A methionine on one of the target's helices sits against the hydrophobic side chains of a 122-residue nanobody, in a site that also takes in neighbouring helices, strands and loops. The target is a phage tail assembly protein from Rhodopseudomonas, or possibly one domain of it. All complexes here are modelled, and all binding outcomes are predictions drawn from those models, not measurements.

Target sequence: MAEFTRDPDGSRTRMLIKPIEGHGETVIKAIRLRPPRYRDILANGDPTQLIVMDGAALPQTDMGTVGKYIAALSLDAAGGDKVDPGLLEQLDYRDALALTDAVADFFSAASRSATPPPTN

Starting nanobody: EVQLQASGGGLVQAGGSLRLSCAASGSYRTILFSAWYRQSPGKERELVAKSFFGRVSSADSVKGRFTISNDAAKNTVDLQMNSLKPEDTAVYYCNAVLTPRGTSPSNAEEVWGQGTQVTVSS

The two are predicted to dock like this:
């Protein structure tokens, strides 16, 4: 199951398993995360931190930082309107995990330096 | 298999307080998301409070009275319940999305705790 798509403009889009209710009885069926800008990164930092466990450095996701990126970057994919961060509390946990992975993907070495690998 | 162990339930008089606690098994688990639900006889399980992306919220019926929190030192999800009313009487269930430390969130699993009875006498 695909977690999210990488869009041609650098955005990441998640089709929601469970649509969320927007303002004015609108329905949000997909979330598009715009690419982070320099100001977003200065404000929030890298959502992945290295921890030392048994002598090895391992990545660990900071969910508070991810939440700040999701709040800043989320658009309704249908119209491009910013999603009120309060509405994001409705997300099904599987959609929330997919958006977490999408945020982390903006910071991967593959996303910053080269054309993404072809999908198999 | 990872399990959640709930504790802290019991009998309390109206206006009183209780603190429920839910401990994740295993020394290498991180709580990514958490929630408390409750169920009265003959009713469906309802959300009481949740912690999601570092933000906490609670249902309107308990707003201002119940607060969810995580205790990183104990690796627990807690529910502080104040100003208890007879209508808060229910079995309370914790729920969490857990992942092994140092692994991707995509390895996370949703886990439910066994219920703990809270009874509020008038």
């Amino acid at each position: 199951m695909a977690e999210f798509t990488r869009d041609p403009d650098g955005s990441r889009t998640r089709m929601l398993i469970k649509p969320i209710e927007g303002h004015g009885e609108t329905v949000i069926k997909a979330i598009r995360l715009r690419p982070p800008r320099y100001r977003d990164i200065l404000a929030n930092g890298d959502p992945t931190q290295l921890i030392v466990m048994d002598g090895a450095a391992l990545p660990q996701t900071d969910m508070g930082t991810v939440g700040k990126y999701i709040a800043a970057l989320s658009l309704d994919a249908a119209g491009g309107d910013k999603v009120d961060p309060g509405l994001l509390e409705q997300l099904d946990y599987r959609d929330a995990l997919a958006l977490t992975d999408a945020v982390a993907d903006f910071f991967s070495a593959a996303s910053r330096s080269a054309t993404p690998p072809p999908t198999n | 298999e990872v399990q959640l162990q709930a504790s802290g339930g019991g009998l309390v008089q109206a206006g009183g307080s209780l603190r429920l606690s839910c401990a994740a098994s295993g020394s290498y688990r991180t709580i990514l998301f958490s929630a408390w639900y409750r169920q009265s006889p003959g009713k469906e399980r309802e959300l009481v409070a949740k912690s999601f992306f570092g933000r906490v919220s609670s249902a309107d019926s308990v707003k201002g009275r119940f607060t969810i929190s995580n205790d990183a030192a104990k690796n627990t999800v807690d529910l502080q319940m104040n100003s208890l009313k007879p209508e808060d009487t229910a079995v309370y269930y914790c729920n969490a999305v857990l992942t092994p430390r140092g692994t991707s969130p995509s390895n996370a699993e949703e886990v439910w705790g066994q219920g703990t009875q809270v009874t509020v006498s008038s």

That methionine is the target's Met63. Numbering runs sequentially along each chain, without an antibody scheme. Every change is in the binder, and each variant is compared with the template, the best design so far.

What does Phe53Leu do in CDR2?

Prediction: Binding is weaker. Phe53 rests against the target's Met63, Val66, Gly67, Ile70 and Ala96, whereas the smaller leucine only grazes that area. The pose shifts and the binder's Phe33 loses the target's Met63, suggesting that the ring helps seat the starting design. The template stays.

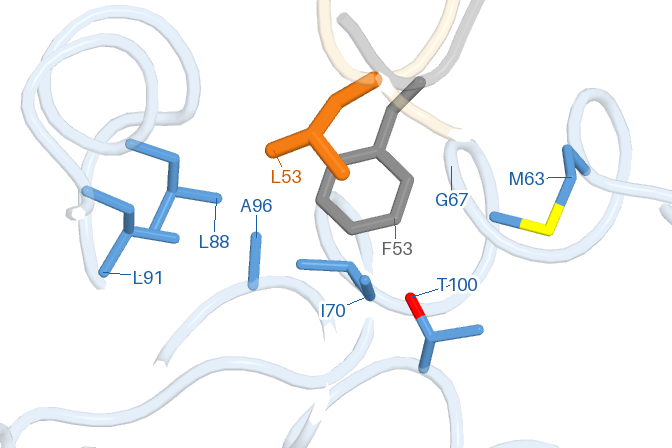
Phe53Leu near the target's Met63, Ile70 and Ala96, with the old side chain gray, the new one orange and target residues blue. The close-ups each come from a single predicted structure, whose polar contacts are dashed; a bond that most other predictions lack is treated as absent in the text.

What if the variant is Phe53Leu + Ser104Arg?

Prediction: The pair is helpful. In CDR3, Ser104 hardly reaches the target's Asp101, while arginine forms salt bridges with both Asp101 and Asp105. Leu53 now rests on the target's Leu88 and Ala96. Since Phe53Leu alone is unfavorable, the gain probably comes from setting a long, positive side chain beside this acidic patch. Both changes enter the template.

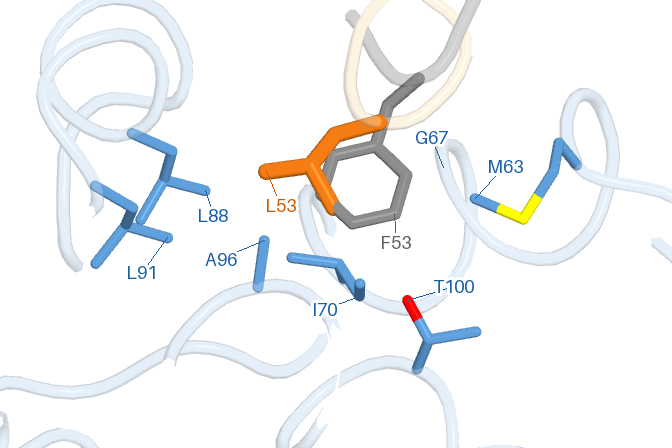
Phe53Leu among the target's Met63, Ile70, Leu88 and Ala96.

How does Gly54Ser fare in CDR2?

Prediction: Affinity falls sharply. Gly54 lightly brushes the target's helix at Met63, Gly64 and Gly67. Serine adds a hydrogen bond to that Met63 backbone, but the binder's Glu110 loses the target's Tyr93. The contacts explain little of so large a drop, though the loop may need glycine's backbone freedom. Gly54 is kept.

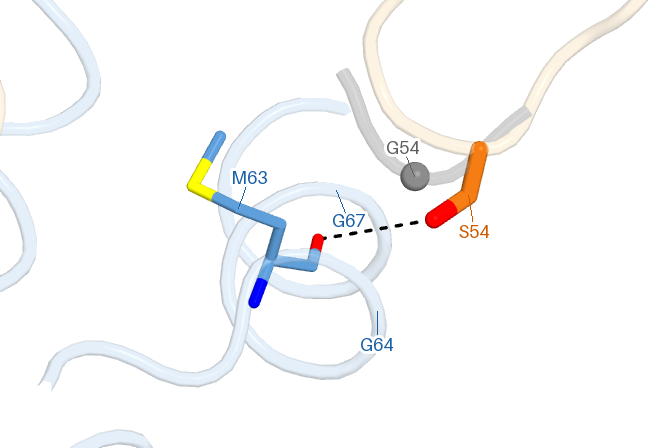
Gly54Ser beside the target's Met63, Gly64 and Gly67.

What follows from Pro105Ala in CDR3?

Prediction: The effect is positive. Proline lies against the target's Thr100 and Asp101. Alanine contacts the target's Leu97 and Thr100, and its backbone hydrogen-bonds to Asp101, as does that of the binder's Ser106. Proline has no backbone NH to donate, so freeing that group plausibly lets the loop settle onto the helix. Ala105 joins the template.

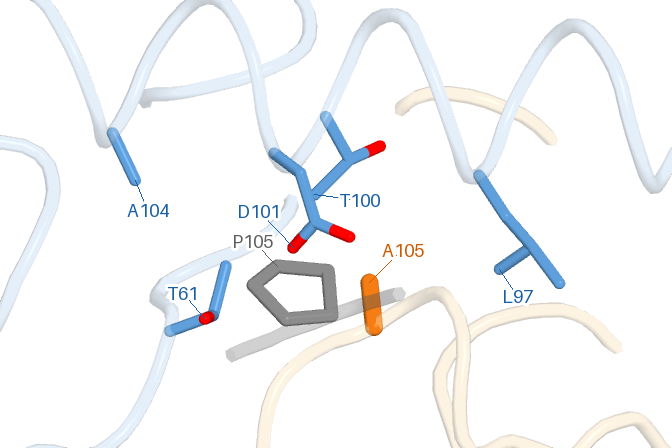
Pro105Ala with the target's Leu97, Thr100 and Asp101.

And Gly54Asp?

Prediction: This variant is a poorer binder. Aspartate reaches the target's Gly67 and Lys68, but the binder's Leu53 loses the target's Ala96. Both replacements at position 54 fare worse than glycine, which suggests that a side chain is unwelcome here. Size alone is not the explanation, as the larger aspartate costs less than serine. The template is unchanged.

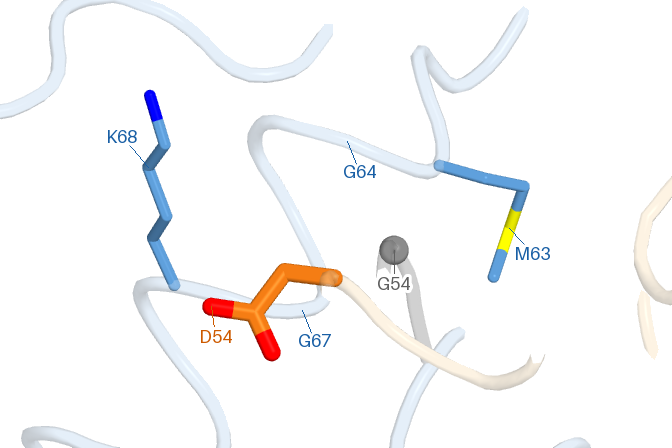
Gly54Asp next to the target's Gly64, Gly67 and Lys68.

What about Lys50Tyr in CDR2?

Prediction: The change is very harmful. Lys50 makes only a faint contact with the target's Glu89, yet with tyrosine the complex cannot be modelled reliably. Lost charge complementarity or crowding by the ring could be responsible, but there are no dependable contacts to tell. Lys50 remains.

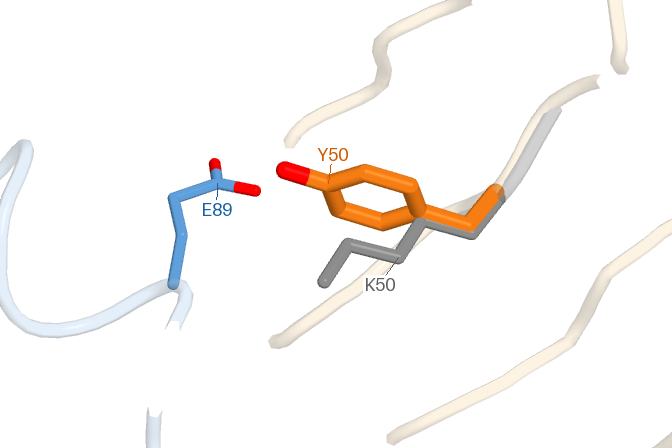
Lys50Tyr near the target's Glu89, with the variant laid onto the earlier design's pose.

Where does Phe52Asn + Ser57Thr lead?

Prediction: Binding is much weaker. In CDR2, Phe52 covers the target's Glu89, Leu91, Tyr93 and Ala96, a surface the small, polar asparagine scarcely touches. Thr57 gains a contact with the target's Glu89 that serine lacks, while the binder's Arg55 loses its salt bridge there. Losing the ring is the likelier cause, although neither change is tested alone. Both are dropped.

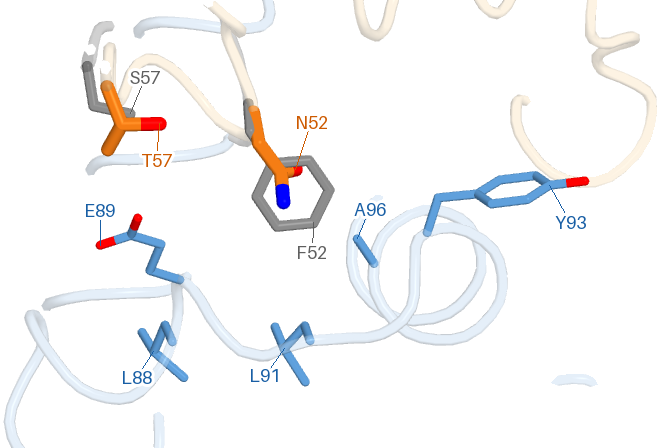
Phe52Asn + Ser57Thr around the target's Glu89, Leu91, Tyr93 and Ala96.

What is the effect of Phe33Gln + Ser106Ala?

Prediction: It is strongly negative. Phe33, in CDR1, spans the target's Met63, Tyr93, Ala96 and Leu97, and glutamine holds none of them. In CDR3, Ala106 keeps the backbone hydrogen bond to the target's Asp101 but lacks serine's side-chain bond. Hydrophobic packing and a polar link disappear together, so the cost cannot be divided between them. Neither change is kept.

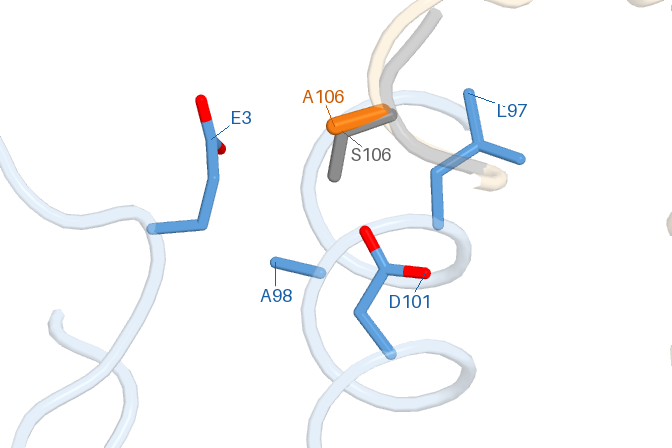
Ser106Ala near the target's Glu3 and Asp101.

How does CDR3 respond to Ala105Ser + Ala108Tyr?

Prediction: Affinity drops steeply. Ser105 only skims the target's Leu97, giving up alanine's contact with Thr100 and its bond to Asp101. Tyr108 touches the same Leu97 as alanine does, with no new partner, and the binder's Phe33 loses the target's Ala96 and Leu97. Added bulk, added polarity or both may unseat the loop. The two alanines stay.

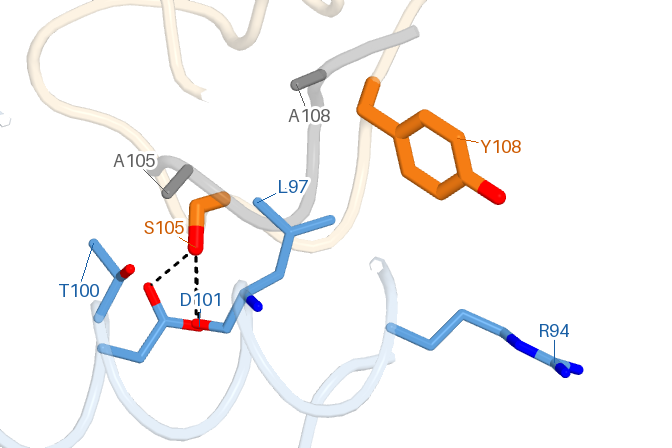
Ala105Ser + Ala108Tyr along the target's Leu97, Thr100 and Asp101.

What happens in CDR1 with Thr30Phe + Leu32Met?

Prediction: The variant is a far poorer binder. Phe30 gives up threonine's contact with the target's Gln60, and Met32 trades the target's Met63 for Ala96 while retaining Leu97. Nearby binder residues find new contacts, but Phe33 loses the target's Tyr93, Ala96 and Leu97. The loop appears to rearrange at the expense of its central ring, and both changes are discarded.

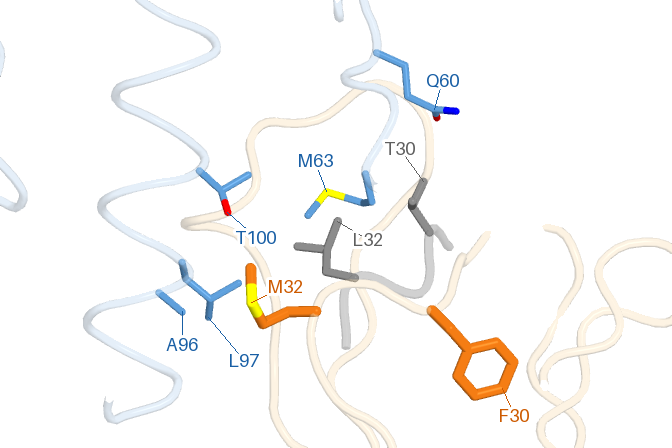
Thr30Phe + Leu32Met with the target's Gln60, Met63, Ala96 and Leu97.

What comes of Tyr28His in CDR1?

Prediction: The change is harmless, with about the same binding. Tyrosine lies on the target's Met53 and hydrogen-bonds to its Asp54, while histidine makes no lasting contact. These interactions at the rim of the site therefore seem to contribute little. With no gain, the template keeps Tyr28.

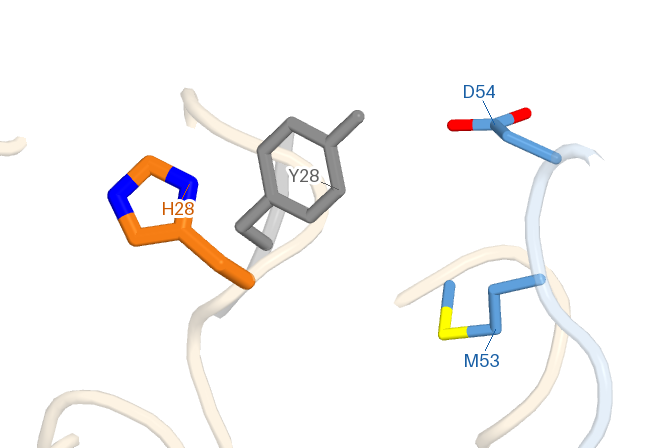
Tyr28His beside the target's Met53 and Asp54.

How does Phe33Trp compare?

Prediction: Binding is far weaker. Tryptophan keeps none of phenylalanine's contacts with the target's Met63, Tyr93, Ala96 and Leu97, and the binder's Phe52 also loses that Tyr93. Being aromatic is apparently not enough, and the double ring may simply not fit. Phe33 stays.

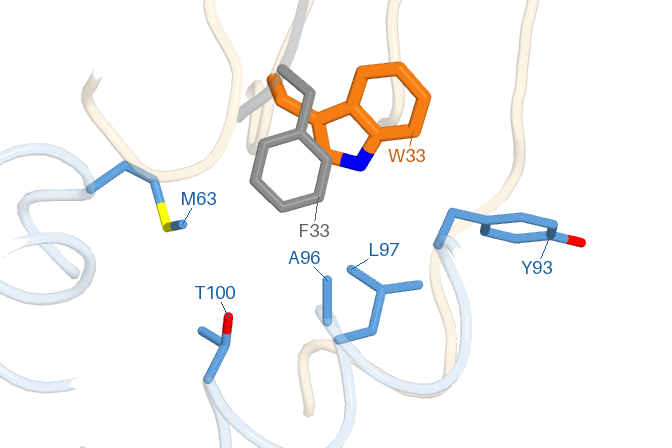
Phe33Trp among the target's Met63, Tyr93, Ala96 and Leu97.

And the combination Tyr28Trp + Phe33Trp?

Prediction: The effect is heavily negative. Trp28 spreads over the target's Met53, Asp54 and Leu58, without tyrosine's hydrogen bond, while Trp33 again finds no stable contact. Phe33Trp alone could account for the drop, and the wider rim contact does not rescue it. The template stands.

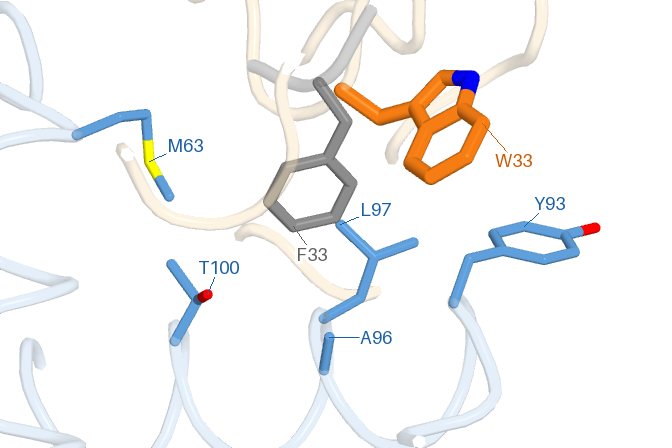
Phe33Trp facing the target's Met63, Tyr93, Ala96 and Leu97.

What does Arg101Leu do in CDR3?

Prediction: It is highly harmful. Arginine hydrogen-bonds to the target's Gln60, whereas leucine nestles against that strand region's Ile51, Met53 and Gln60. Meanwhile the binder's Phe33 loses the target's Tyr93, Ala96 and Leu97. The new hydrophobic contacts may pull the binder away from its central packing. Arg101 is retained.

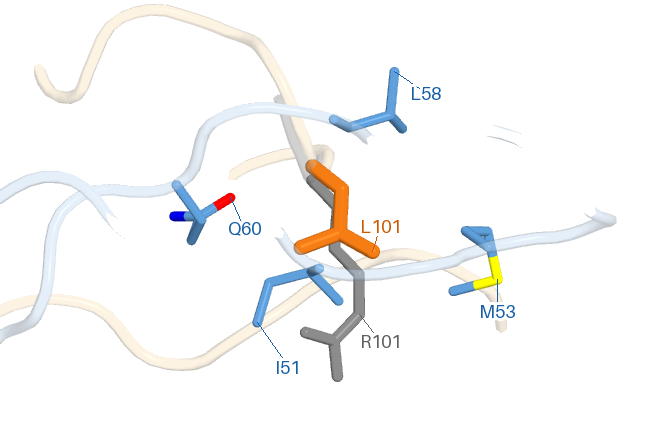
Arg101Leu against the target's Ile51, Met53 and Gln60.

What does Thr30Gln bring to CDR1?

Prediction: Affinity rises. Threonine touches only the target's Gln60, but glutamine also reaches its Thr61 and hydrogen-bonds to the backbone there. The binder's Ser27 gains the target's Met53 as well. A longer, flexible amide seems well suited to the strand's exposed backbone. Gln30 enters the template.

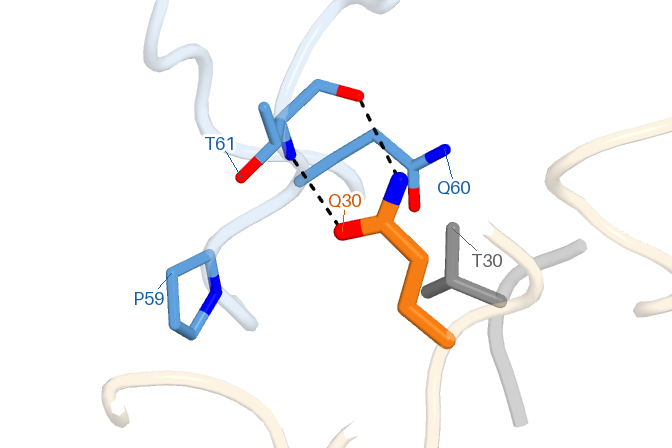
Thr30Gln beside the target's Pro59, Gln60 and Thr61.

The best design overall carries Thr30Gln + Phe53Leu + Ser104Arg + Pro105Ala. It is a much better predicted binder than the starting nanobody, and its interface is modelled with confidence.

Final sequence: EVQLQASGGGLVQAGGSLRLSCAASGSYRQILFSAWYRQSPGKERELVAKSFLGRVSSADSVKGRFTISNDAAKNTVDLQMNSLKPEDTAVYYCNAVLTPRGTRASNAEEVWGQGTQVTVSS

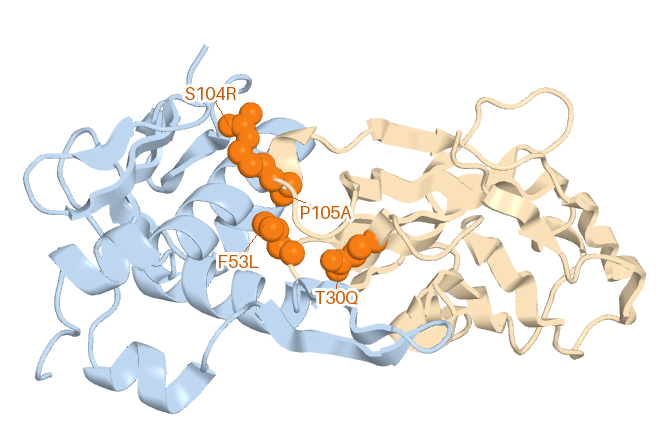
The final complex, with the target pale blue, the binder pale orange and side chains that differ from the start as orange spheres.

What, then, does this target want from a binder?

The predictions favor a hydrophobic centre, with the binder's Phe33 and Phe52, flanked by Leu32 and Val97, covering the target's Met63, Leu91, Tyr93, Ala96 and Leu97. Around it they favor polar partners: the binder's Gln30 and Arg101 for the target's strand from Pro59 to Thr61, and Arg104, Ala105 and Ser106 for the target's Asp101. That aspartate accepts backbone hydrogen bonds from both Ala105 and Ser106, while Arg104 ends up resting against it without its earlier salt bridges.

The models also favor keeping the binder's Lys50 and Gly54, and they accept Leu53 in the company of Arg104. Position 28 tolerates histidine. They disfavor tryptophan at 33, leucine at 101 and proline at 105. On the less direct evidence of paired changes, they also disfavor polar replacements at 33 and 52 and large rings at 30 and 108. Above all, a new contact at the rim is not predicted to pay if it costs Phe33 its packing.